# Fitting a nanobody to the lipoyl-binding domain of an H protein

This site poses a problem of mixed chemistry. Its strands and loops display valine, leucine and phenylalanine side chains among several carboxylates, so a binder has to cover nonpolar surface without leaving buried acids short of partners. The target is the lipoyl-binding domain of the glycine cleavage system H protein from Gloeobacter violaceus. All structures and binding outcomes here are computed, not measured.

Target sequence: TVVVGVTSYAVDQLGDIVFVSLPEEGDRINRGDSFGSIESVKAVEELYAPLSGTVLSVNTVAVEDPALIGSDPYGDGWLIKVR

Starting nanobody (VHH): QVQLVETGGGLVQPGGSLRLSCTASGFTIGKHIMNWVRQAPGKGLEWLSGIFGVFDRTYYADSVKGRFTISRDNAKNTLYLQMNSLQPDDTAVYFCARSWSIRNLGAVNYWGQGTQVTVSS

Predicted starting complex, target first:
């Protein structure tokens, strides 16, 4: 199981994160394709998959409160778990 | 249960206009990326337009930019496509779609059943 998120560098470049769109449990993602989209007050960015696999879970807390991604990108701000 | 239902298709003359609607149930459209996609007879799927985010950012394929306008009414949970200056090559089945990524058909995880648009004199 691999946990996927954004780096603190990406958070610093984006600024305040207000929206994230992610796949659902069971969806298939492919390395190099977008696995999600993120909106900040400054910009919109695609999030590219570092590996291929099936989504095991999605961080619904971060989806409902996207600021968590910015405040804790390596902890509670994770995005998806992949097999 | 997620469901997308498109309406508003029909027969229109070249140069005419139509407005398509897509009513969503089982989720809130304002929290997701929503798209319009079409399939012309004998052709593959063509992504046309998307809308997402807190600021309702919109995106268009070059083939429809300036002629089509995507919008949504989050209170009615309804997505719209205003289509102007229609030409015969706009004839297709038009689908409402929910995705996790912009412009990427591989990222669509929910589709409507589609509505037929026919542009003919």
């Amino acid at each position: 199981t691999v946990v996927v998120g954004v780096t603190s560098y990406a958070v610093d470049q984006l600024g305040d994160i207000v929206f994230v769109s992610l796949p659902e449990e069971g969806d298939r993602i492919n390395r190099g394709d977008s696995f999600g989209s993120i909106e900040s007050v400054k910009a919109v960015e695609e999030l590219y998959a570092p590996l291929s696999g099936t989504v095991l879970s999605v961080n619904t807390v971060a989806v409902e409160d996207p600021a968590l991604i910015g405040s804790d990108p390596y902890g509670d701000g994770w995005l998806i778990k992949v097999r | 249960q997620v469901q997308l239902v498109e309406t508003g298709g029909g027969l229109v003359q070249p140069g005419g206009s139509l407005r398509l609607s897509c009513t969503a149930s089982g989720f809130t459209i304002g929290k997701h990326i929503m798209n319009w996609v079409r399939q012309a007879p004998g052709k593959g799927l063509e992504w046309l337009s998307g809308i997402f985010g807190v600021f309702d950012r919109t995106y268009y394929a070059d083939s429809v930019k300036g002629r089509f306008t995507i919008s949504r009414d989050n209170a009615k949970n309804t997505l719209y496509l205003q289509m102007n200056s229609l030409q015969p090559d706009d004839t297709a089945v038009y689908f409402c779609a929910r995705s996790w990524s912009i412009r990427n058909l591989g990222a669509v995880n929910y589709w409507g059943q589609g509505t037929q648009v026919t542009v003919s004199s």

Numbering is sequential along each chain and follows no antibody scheme. Each step applies its swaps to the current lead, initially the starting nanobody, and is compared with it.

## Step 1: p.Trp100Phe

Trp100, in the binder's CDR3, lies against target Leu22, Pro23, Asp27 and Phe35. It hydrogen-bonds to the backbone of target Ser34 and, through its own main chain, to Ser37. With phenylalanine, predicted affinity is lower.

The smaller ring covers the same four residues, but a main-chain bond to target Ser21 replaces the earlier hydrogen bonds. Losing the indole NH may contribute.

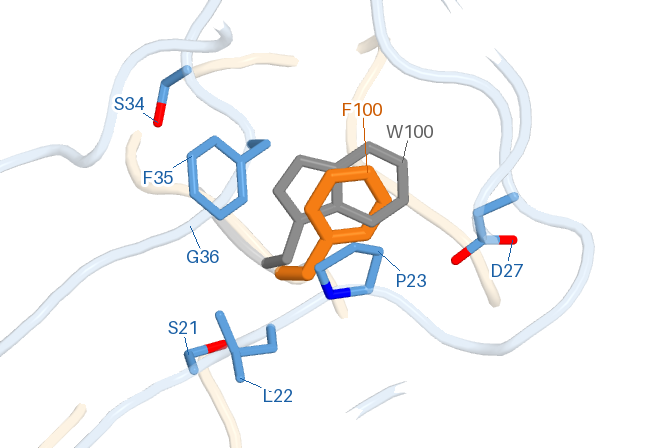
The p.Trp100Phe swap, with the old side chain gray, the new one orange and target residues, including Leu22, Pro23 and Phe35, blue. Dashes in these pictures mark polar contacts in a single prediction; some don't hold up in repeat predictions, and the text doesn't count them.

## Step 2: p.Trp100Tyr/p.Arg103Lys

The same tryptophan becomes tyrosine, while binder Arg103, which has no steady target partner, becomes lysine. The pair is predicted to destabilize the complex.

Tyr100 keeps target Leu22, Pro23 and Phe35 and bonds to Ser21, but gives up Asp27, Ser34 and Ser37. Lys103 finds no partner, so it probably offers little compensation.

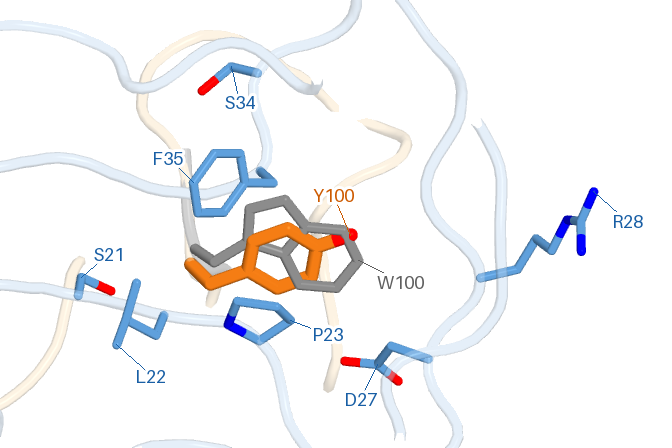
The p.Trp100Tyr swap beside target Leu22, Pro23, Asp27 and Phe35.

## Step 3: p.Trp100Ile

A branched aliphatic side chain replaces the indole spanning target Leu22, Pro23, Asp27 and Phe35. Predicted binding is much weaker.

Of those four, Ile100 reaches only Leu22 and Pro23, and binder Ser101 loses its hydrogen bonds to target Ser34 and Glu46. An aromatic ring seems necessary to reach across to Phe35.

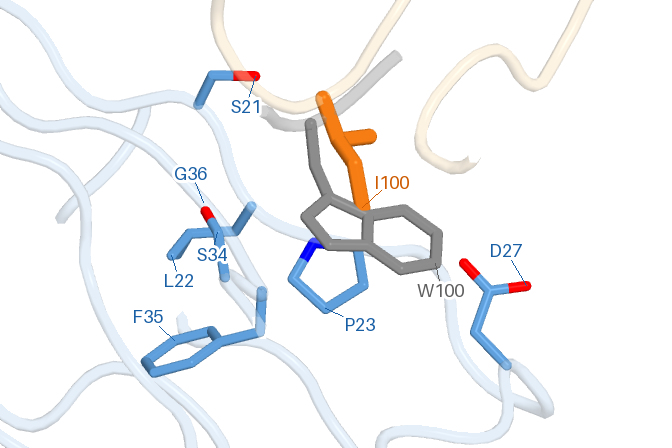
The p.Trp100Ile swap with target Leu22, Pro23, Ser34 and Phe35.

## Step 4: p.Ile102Ser/p.Tyr110Arg

Binder Ile102 only grazes target Ser37, Val44 and Glu46, while Tyr110 rests on target Glu24 and hydrogen-bonds to it. Predicted affinity is lower after these swaps.

Arg110 forms a salt bridge with Glu24, but Ser102 makes no lasting contact, and binder Trp100 and Ser101 each lose a hydrogen bond. The new charge pair may not offset a loosened CDR3.

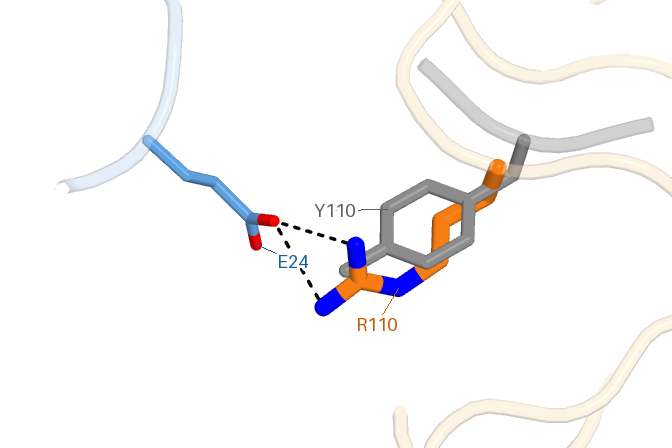
The p.Tyr110Arg swap next to target Glu24.

## Step 5: p.Phe52Tyr/p.Arg57Gln/p.Ser101His

In CDR2, Phe52 touches target Phe19 and Val44, and Arg57 meets Val44 and pairs with Glu39. In CDR3, Ser101 hydrogen-bonds to target Ser34 and Glu46. Together the swaps are predicted to destabilize the complex severely.

No reliable pose emerges. Removing a charge partner or crowding the serine's site could be responsible, but there are no contacts to check either idea against.

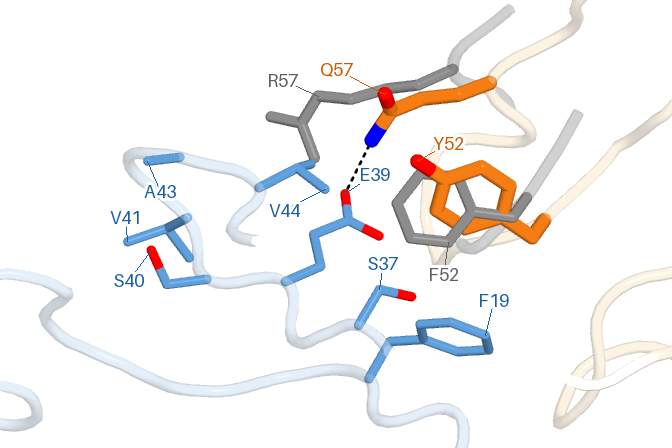
The p.Phe52Tyr/p.Arg57Gln swaps with target Phe19, Glu39 and Val44.

## Step 6: p.Trp100Tyr

Tyrosine alone now replaces the tryptophan on the target patch around Pro23 and Phe35. Predicted binding is slightly weaker.

Tyr100 makes the same contacts as in step 2 and appears to be a near substitute for the indole. The milder loss suggests that Lys103 is no help in the starting background.

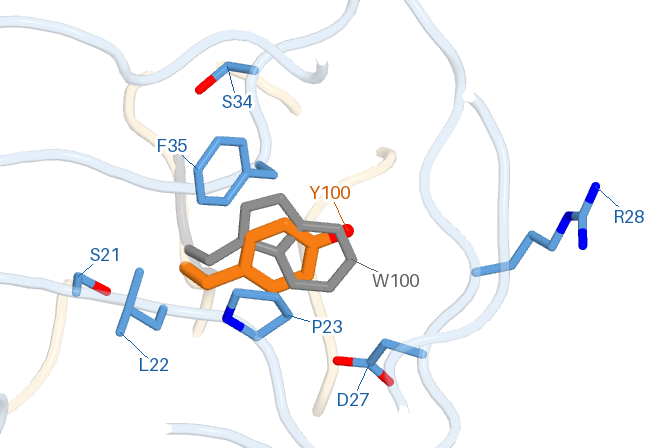
The p.Trp100Tyr swap among target Ser21, Leu22, Pro23 and Phe35.

## Step 7: p.Lys31Tyr

Lys31, in CDR1, forms a salt bridge with Glu64 on a target helix. Tyrosine leaves predicted affinity slightly lower.

The ring merely brushes target Phe19, and the bridge is gone. The small cost suggests a useful but secondary charge pair.

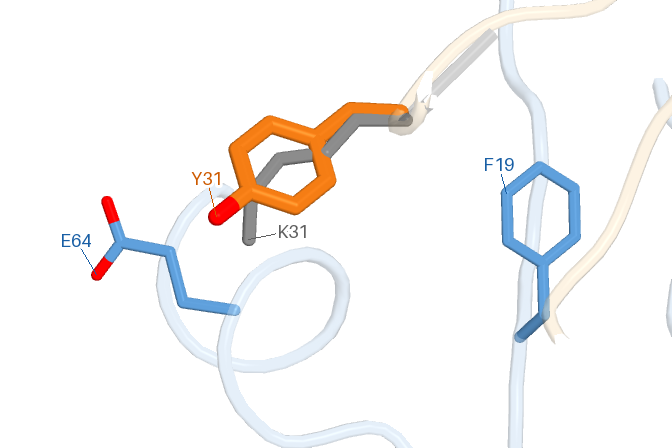
The p.Lys31Tyr swap with target Phe19 and Glu64.

## Step 8: p.Phe52Ile

Binder Phe52 sits on Phe19 and Val44, both in target strands. Isoleucine is predicted to stabilize the complex, and this design becomes the current lead.

Ile52 keeps both partners, while binder Arg57 gains contact with target Ala43 and a hydrogen bond to the Val41 backbone. A smaller hydrophobic side chain probably lets CDR2 settle closer.

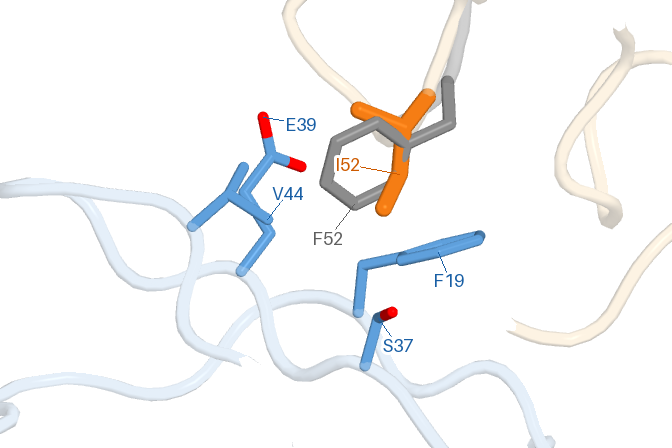
The p.Phe52Ile swap with target Phe19, Glu39 and Val44.

## Step 9: p.Trp100Tyr/p.Arg103Lys/p.Ala107Ser

Binder Trp100 still covers target Leu22, Pro23, Asp27 and Phe35, whereas Arg103 and Ala107 have no steady partners. Predicted affinity is higher, and all three swaps join Ile52 in the current lead.

Tyr100 sits as in step 6, but Lys103 now lies against target Glu46 and bonds to it through its main chain. Binder Ser101, Ile102 and Asn104 gain contacts with target Gly36, Ser37 and Ser34, respectively, while Ser107 stays unengaged. CDR3 appears to reseat. The contrast with step 2 could reflect Ile52, Ser107 or both.

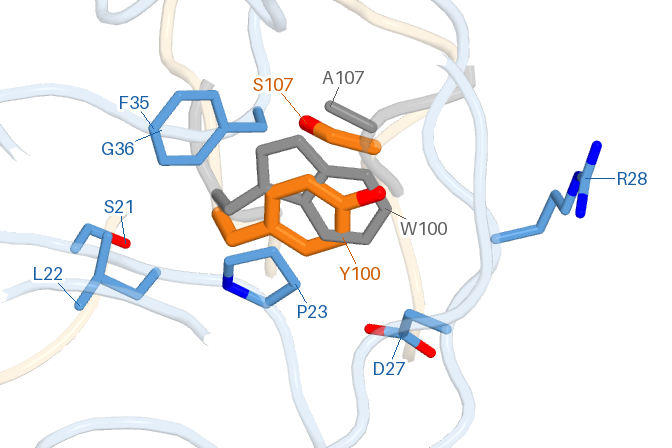
The p.Trp100Tyr/p.Ala107Ser swaps with target Leu22, Pro23, Phe35 and Gly36.

## Step 10: p.Lys31Arg/p.Phe55Ser/p.Ile102Leu

Binder Lys31 pairs with target Glu64, Phe55 covers target Val18, Glu39 and Val41, and the Ile102 main chain bonds to target Ser37. Predicted binding becomes much weaker.

Arg31 and Leu102 preserve their predecessors' interactions. Ser55 hydrogen-bonds to Glu39 but leaves both valines uncovered, the likeliest cost, although no swap is isolated here.

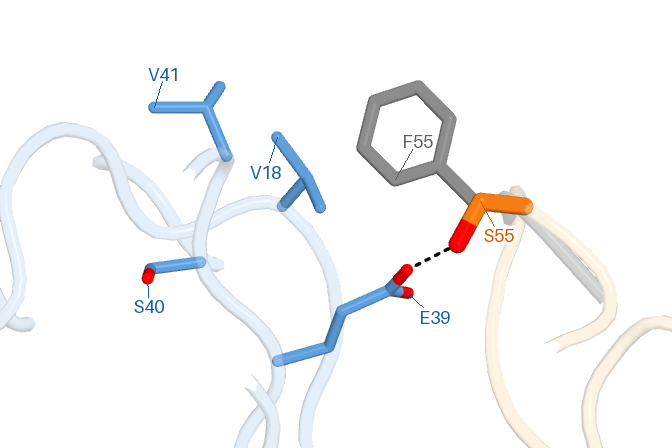
The p.Phe55Ser swap beside target Val18, Glu39 and Val41.

## Step 11: p.Gly30Ser/p.Asn109Lys

Binder Gly30 skims target Phe19, and Asn109 is only marginally in touch with target Glu24 and Asp27. Predicted affinity is essentially unchanged, so neither swap is kept.

Ser30 remains peripheral. Lys109 bridges both acids, but binder Lys31 loses its salt bridge and Tyr110 its packing against Glu24. Gains and losses may cancel.

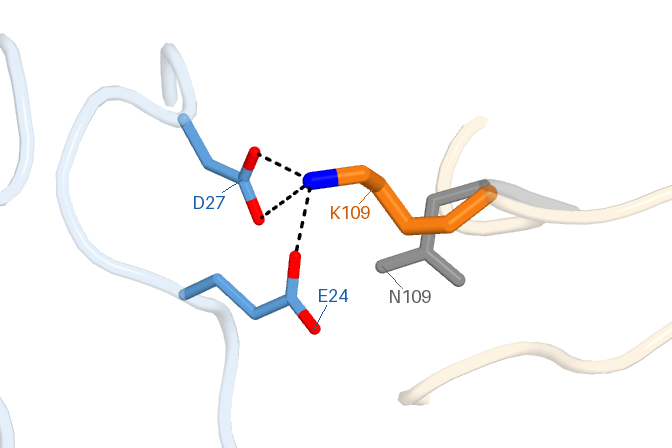
The p.Asn109Lys swap with target Glu24 and Asp27.

## Step 12: p.Ile33Leu/p.Arg57His/p.Ser101His

Binder Ile33 touches target Phe19 and Ser21. Arg57 pairs with target Glu39, bonds to the Ser40 and Val41 backbone and rests on Ala43 and Val44, while binder Ser101 engages target Ser34, Gly36 and Glu46. Predicted affinity is far lower with these swaps.

The binder cannot be placed with confidence. As in step 5, Arg57 is removed and His101 introduced, which casts suspicion on those changes without separating them.

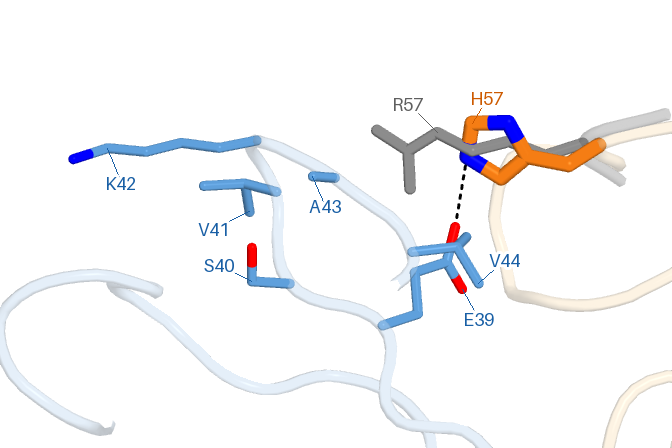
The p.Arg57His swap along target residues Glu39 to Val44.

## Step 13: p.Gly30Ser/p.Val108Ile

Binder Gly30 lies at the edge of target Phe19, and Val108 makes no steady target contact. Predicted binding is slightly stronger, and both swaps enter the current lead.

Ser30 still only brushes Phe19 and Ile108 remains unengaged, so the contacts do not explain the gain.

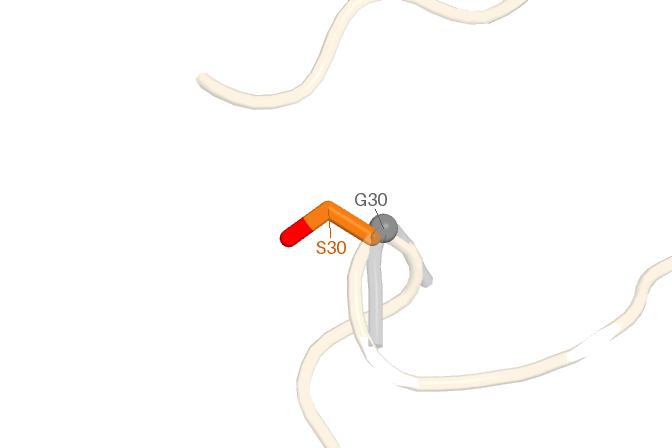
The p.Gly30Ser swap, with no target residue near enough to be drawn.

## Step 14: p.Phe55His/p.Arg57Tyr

Binder Phe55 covers target Val18, Glu39 and Val41, while Arg57 holds Glu39 and the adjoining target backbone. These swaps are predicted to destabilize the complex.

His55 hydrogen-bonds to Glu39 but loses the valines. Tyr57 leans on target Glu39 and Val44 without the salt bridge or backbone bonds. Both the lost nonpolar cover and the lost charge plausibly matter.

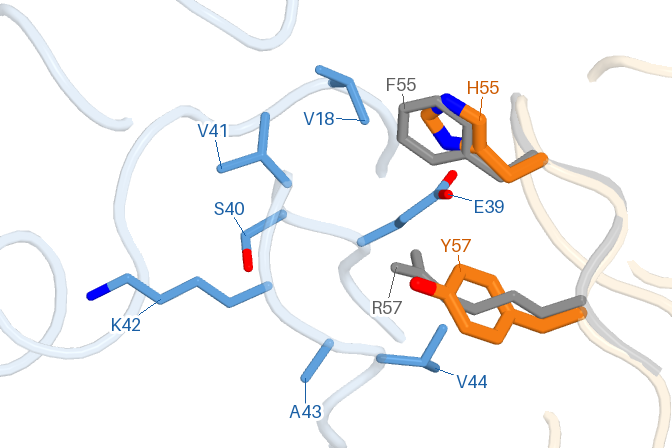
The p.Phe55His/p.Arg57Tyr swaps with target Val18, Glu39, Val41 and Val44.

## Step 15: p.His32Tyr

His32, in CDR1, makes only glancing contact with target Phe19. With tyrosine, predicted binding is about the same, and the current lead stands.

Tyr32 is just as peripheral, which probably explains the indifference, although binder Tyr100 gains a backbone bond with target Ser37.

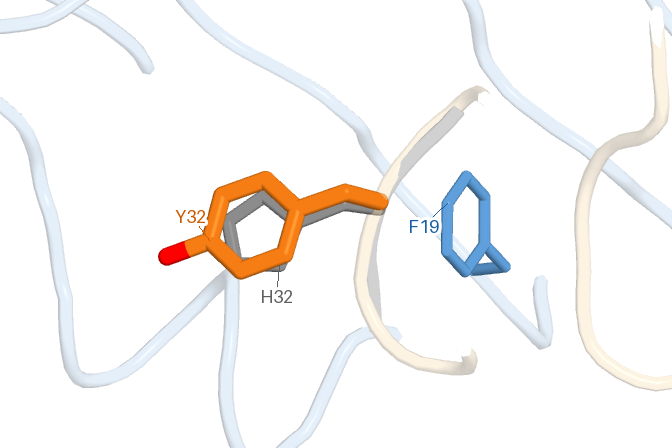
The p.His32Tyr swap near target Phe19.

## Step 16: p.Tyr100Trp/p.Asn104Asp

Binder Tyr100 covers target Leu22, Pro23 and Phe35 and bonds to Ser21, while Asn104 hydrogen-bonds to the backbone of target Ser34. Predicted affinity is lower for this pair.

Trp100 recovers target Asp27, Ser34 and Ser37, but Asp104 disengages and binder Phe55, Arg57 and Ser101 each lose some packing. Aspartate lacks asparagine's side-chain donor and may be unwelcome near an acidic surface, though the indole could share the blame.

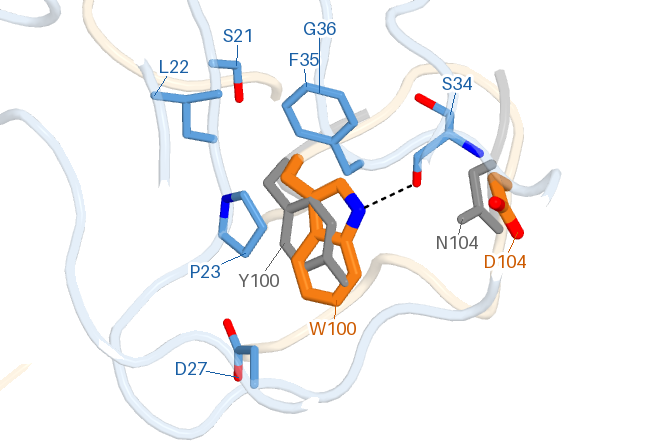
The p.Tyr100Trp/p.Asn104Asp swaps with target Pro23, Asp27, Ser34 and Phe35.

## Step 17: p.His32Tyr/p.Tyr100Trp/p.Ile102Val

Binder His32 grazes target Phe19, Tyr100 occupies the target patch around Phe35, and the Ile102 main chain bonds to target Ser37. The combination gives weaker predicted binding.

Tyr32 stays marginal and Trp100 regains target Asp27 and Ser34. Val102 trades the Ser37 bond for contact with target Glu46, to which binder Lys103 loses its main-chain bond. With step 16, this hints that the reseated loop prefers tyrosine, although neither step tests tryptophan alone.

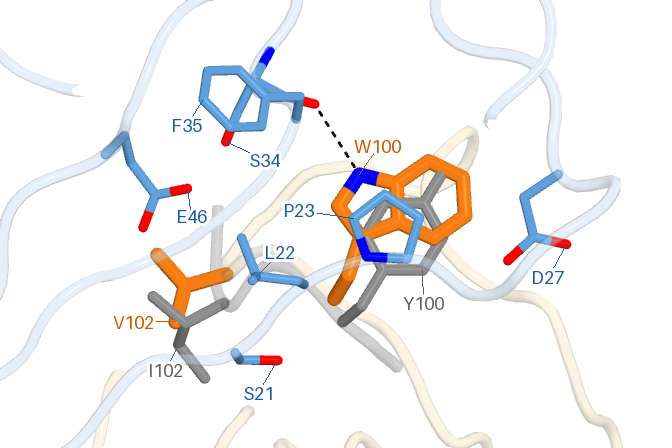
The p.Tyr100Trp/p.Ile102Val swaps with target Asp27, Ser34, Phe35 and Glu46.

## The resulting design

The best design comes from step 13 and carries p.Gly30Ser/p.Phe52Ile/p.Trp100Tyr/p.Arg103Lys/p.Ala107Ser/p.Val108Ile. Its predicted binding is much stronger than that of the starting nanobody, and its interface is modelled with confidence.

Final sequence: QVQLVETGGGLVQPGGSLRLSCTASGFTISKHIMNWVRQAPGKGLEWLSGIIGVFDRTYYADSVKGRFTISRDNAKNTLYLQMNSLQPDDTAVYFCARSYSIKNLGSINYWGQGTQVTVSS

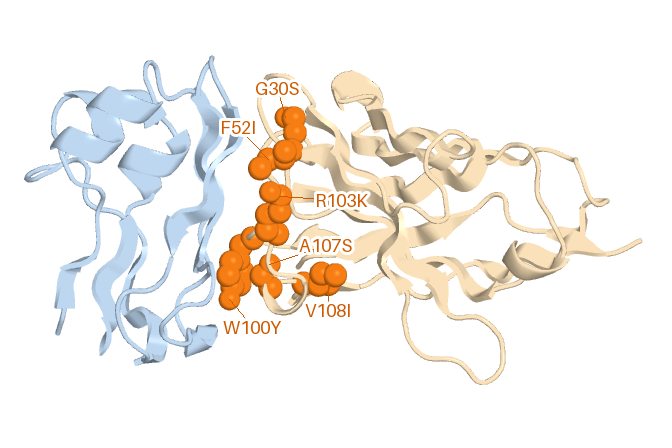
The whole final complex, with the target pale blue, the binder pale orange and side chains that differ from the start as orange spheres.

## What this target wants

In CDR2, the predictions favor nonpolar cover with a positive charge alongside. That means compact Ile52 on target Phe19 and Val44, Val54 and Phe55 over target Val18, with the ring also reaching Val41, and Arg57 holding target Glu39 and the neighbouring backbone.

In CDR3, they favor an aromatic residue at position 100 across target Leu22, Pro23 and Phe35: tryptophan in the starting loop, apparently tyrosine in the final one. Small, polar Ser101, the main chain of Ile102 and Lys103, and the Asn104 amide then supply hydrogen bonds to target Ser34, Ser37 and Glu46. Binder Arg98 and Tyr110 attend to target Glu24, and binder Lys31 to target Glu64.

The predictions argue against an aliphatic residue at binder position 100, and against combinations that make position 55 polar, remove Arg57, put histidine at 101 or place an acid at 104. Extra salt bridges bring no assured gain in predicted affinity, so each swap is best judged by what the surrounding loops keep or lose.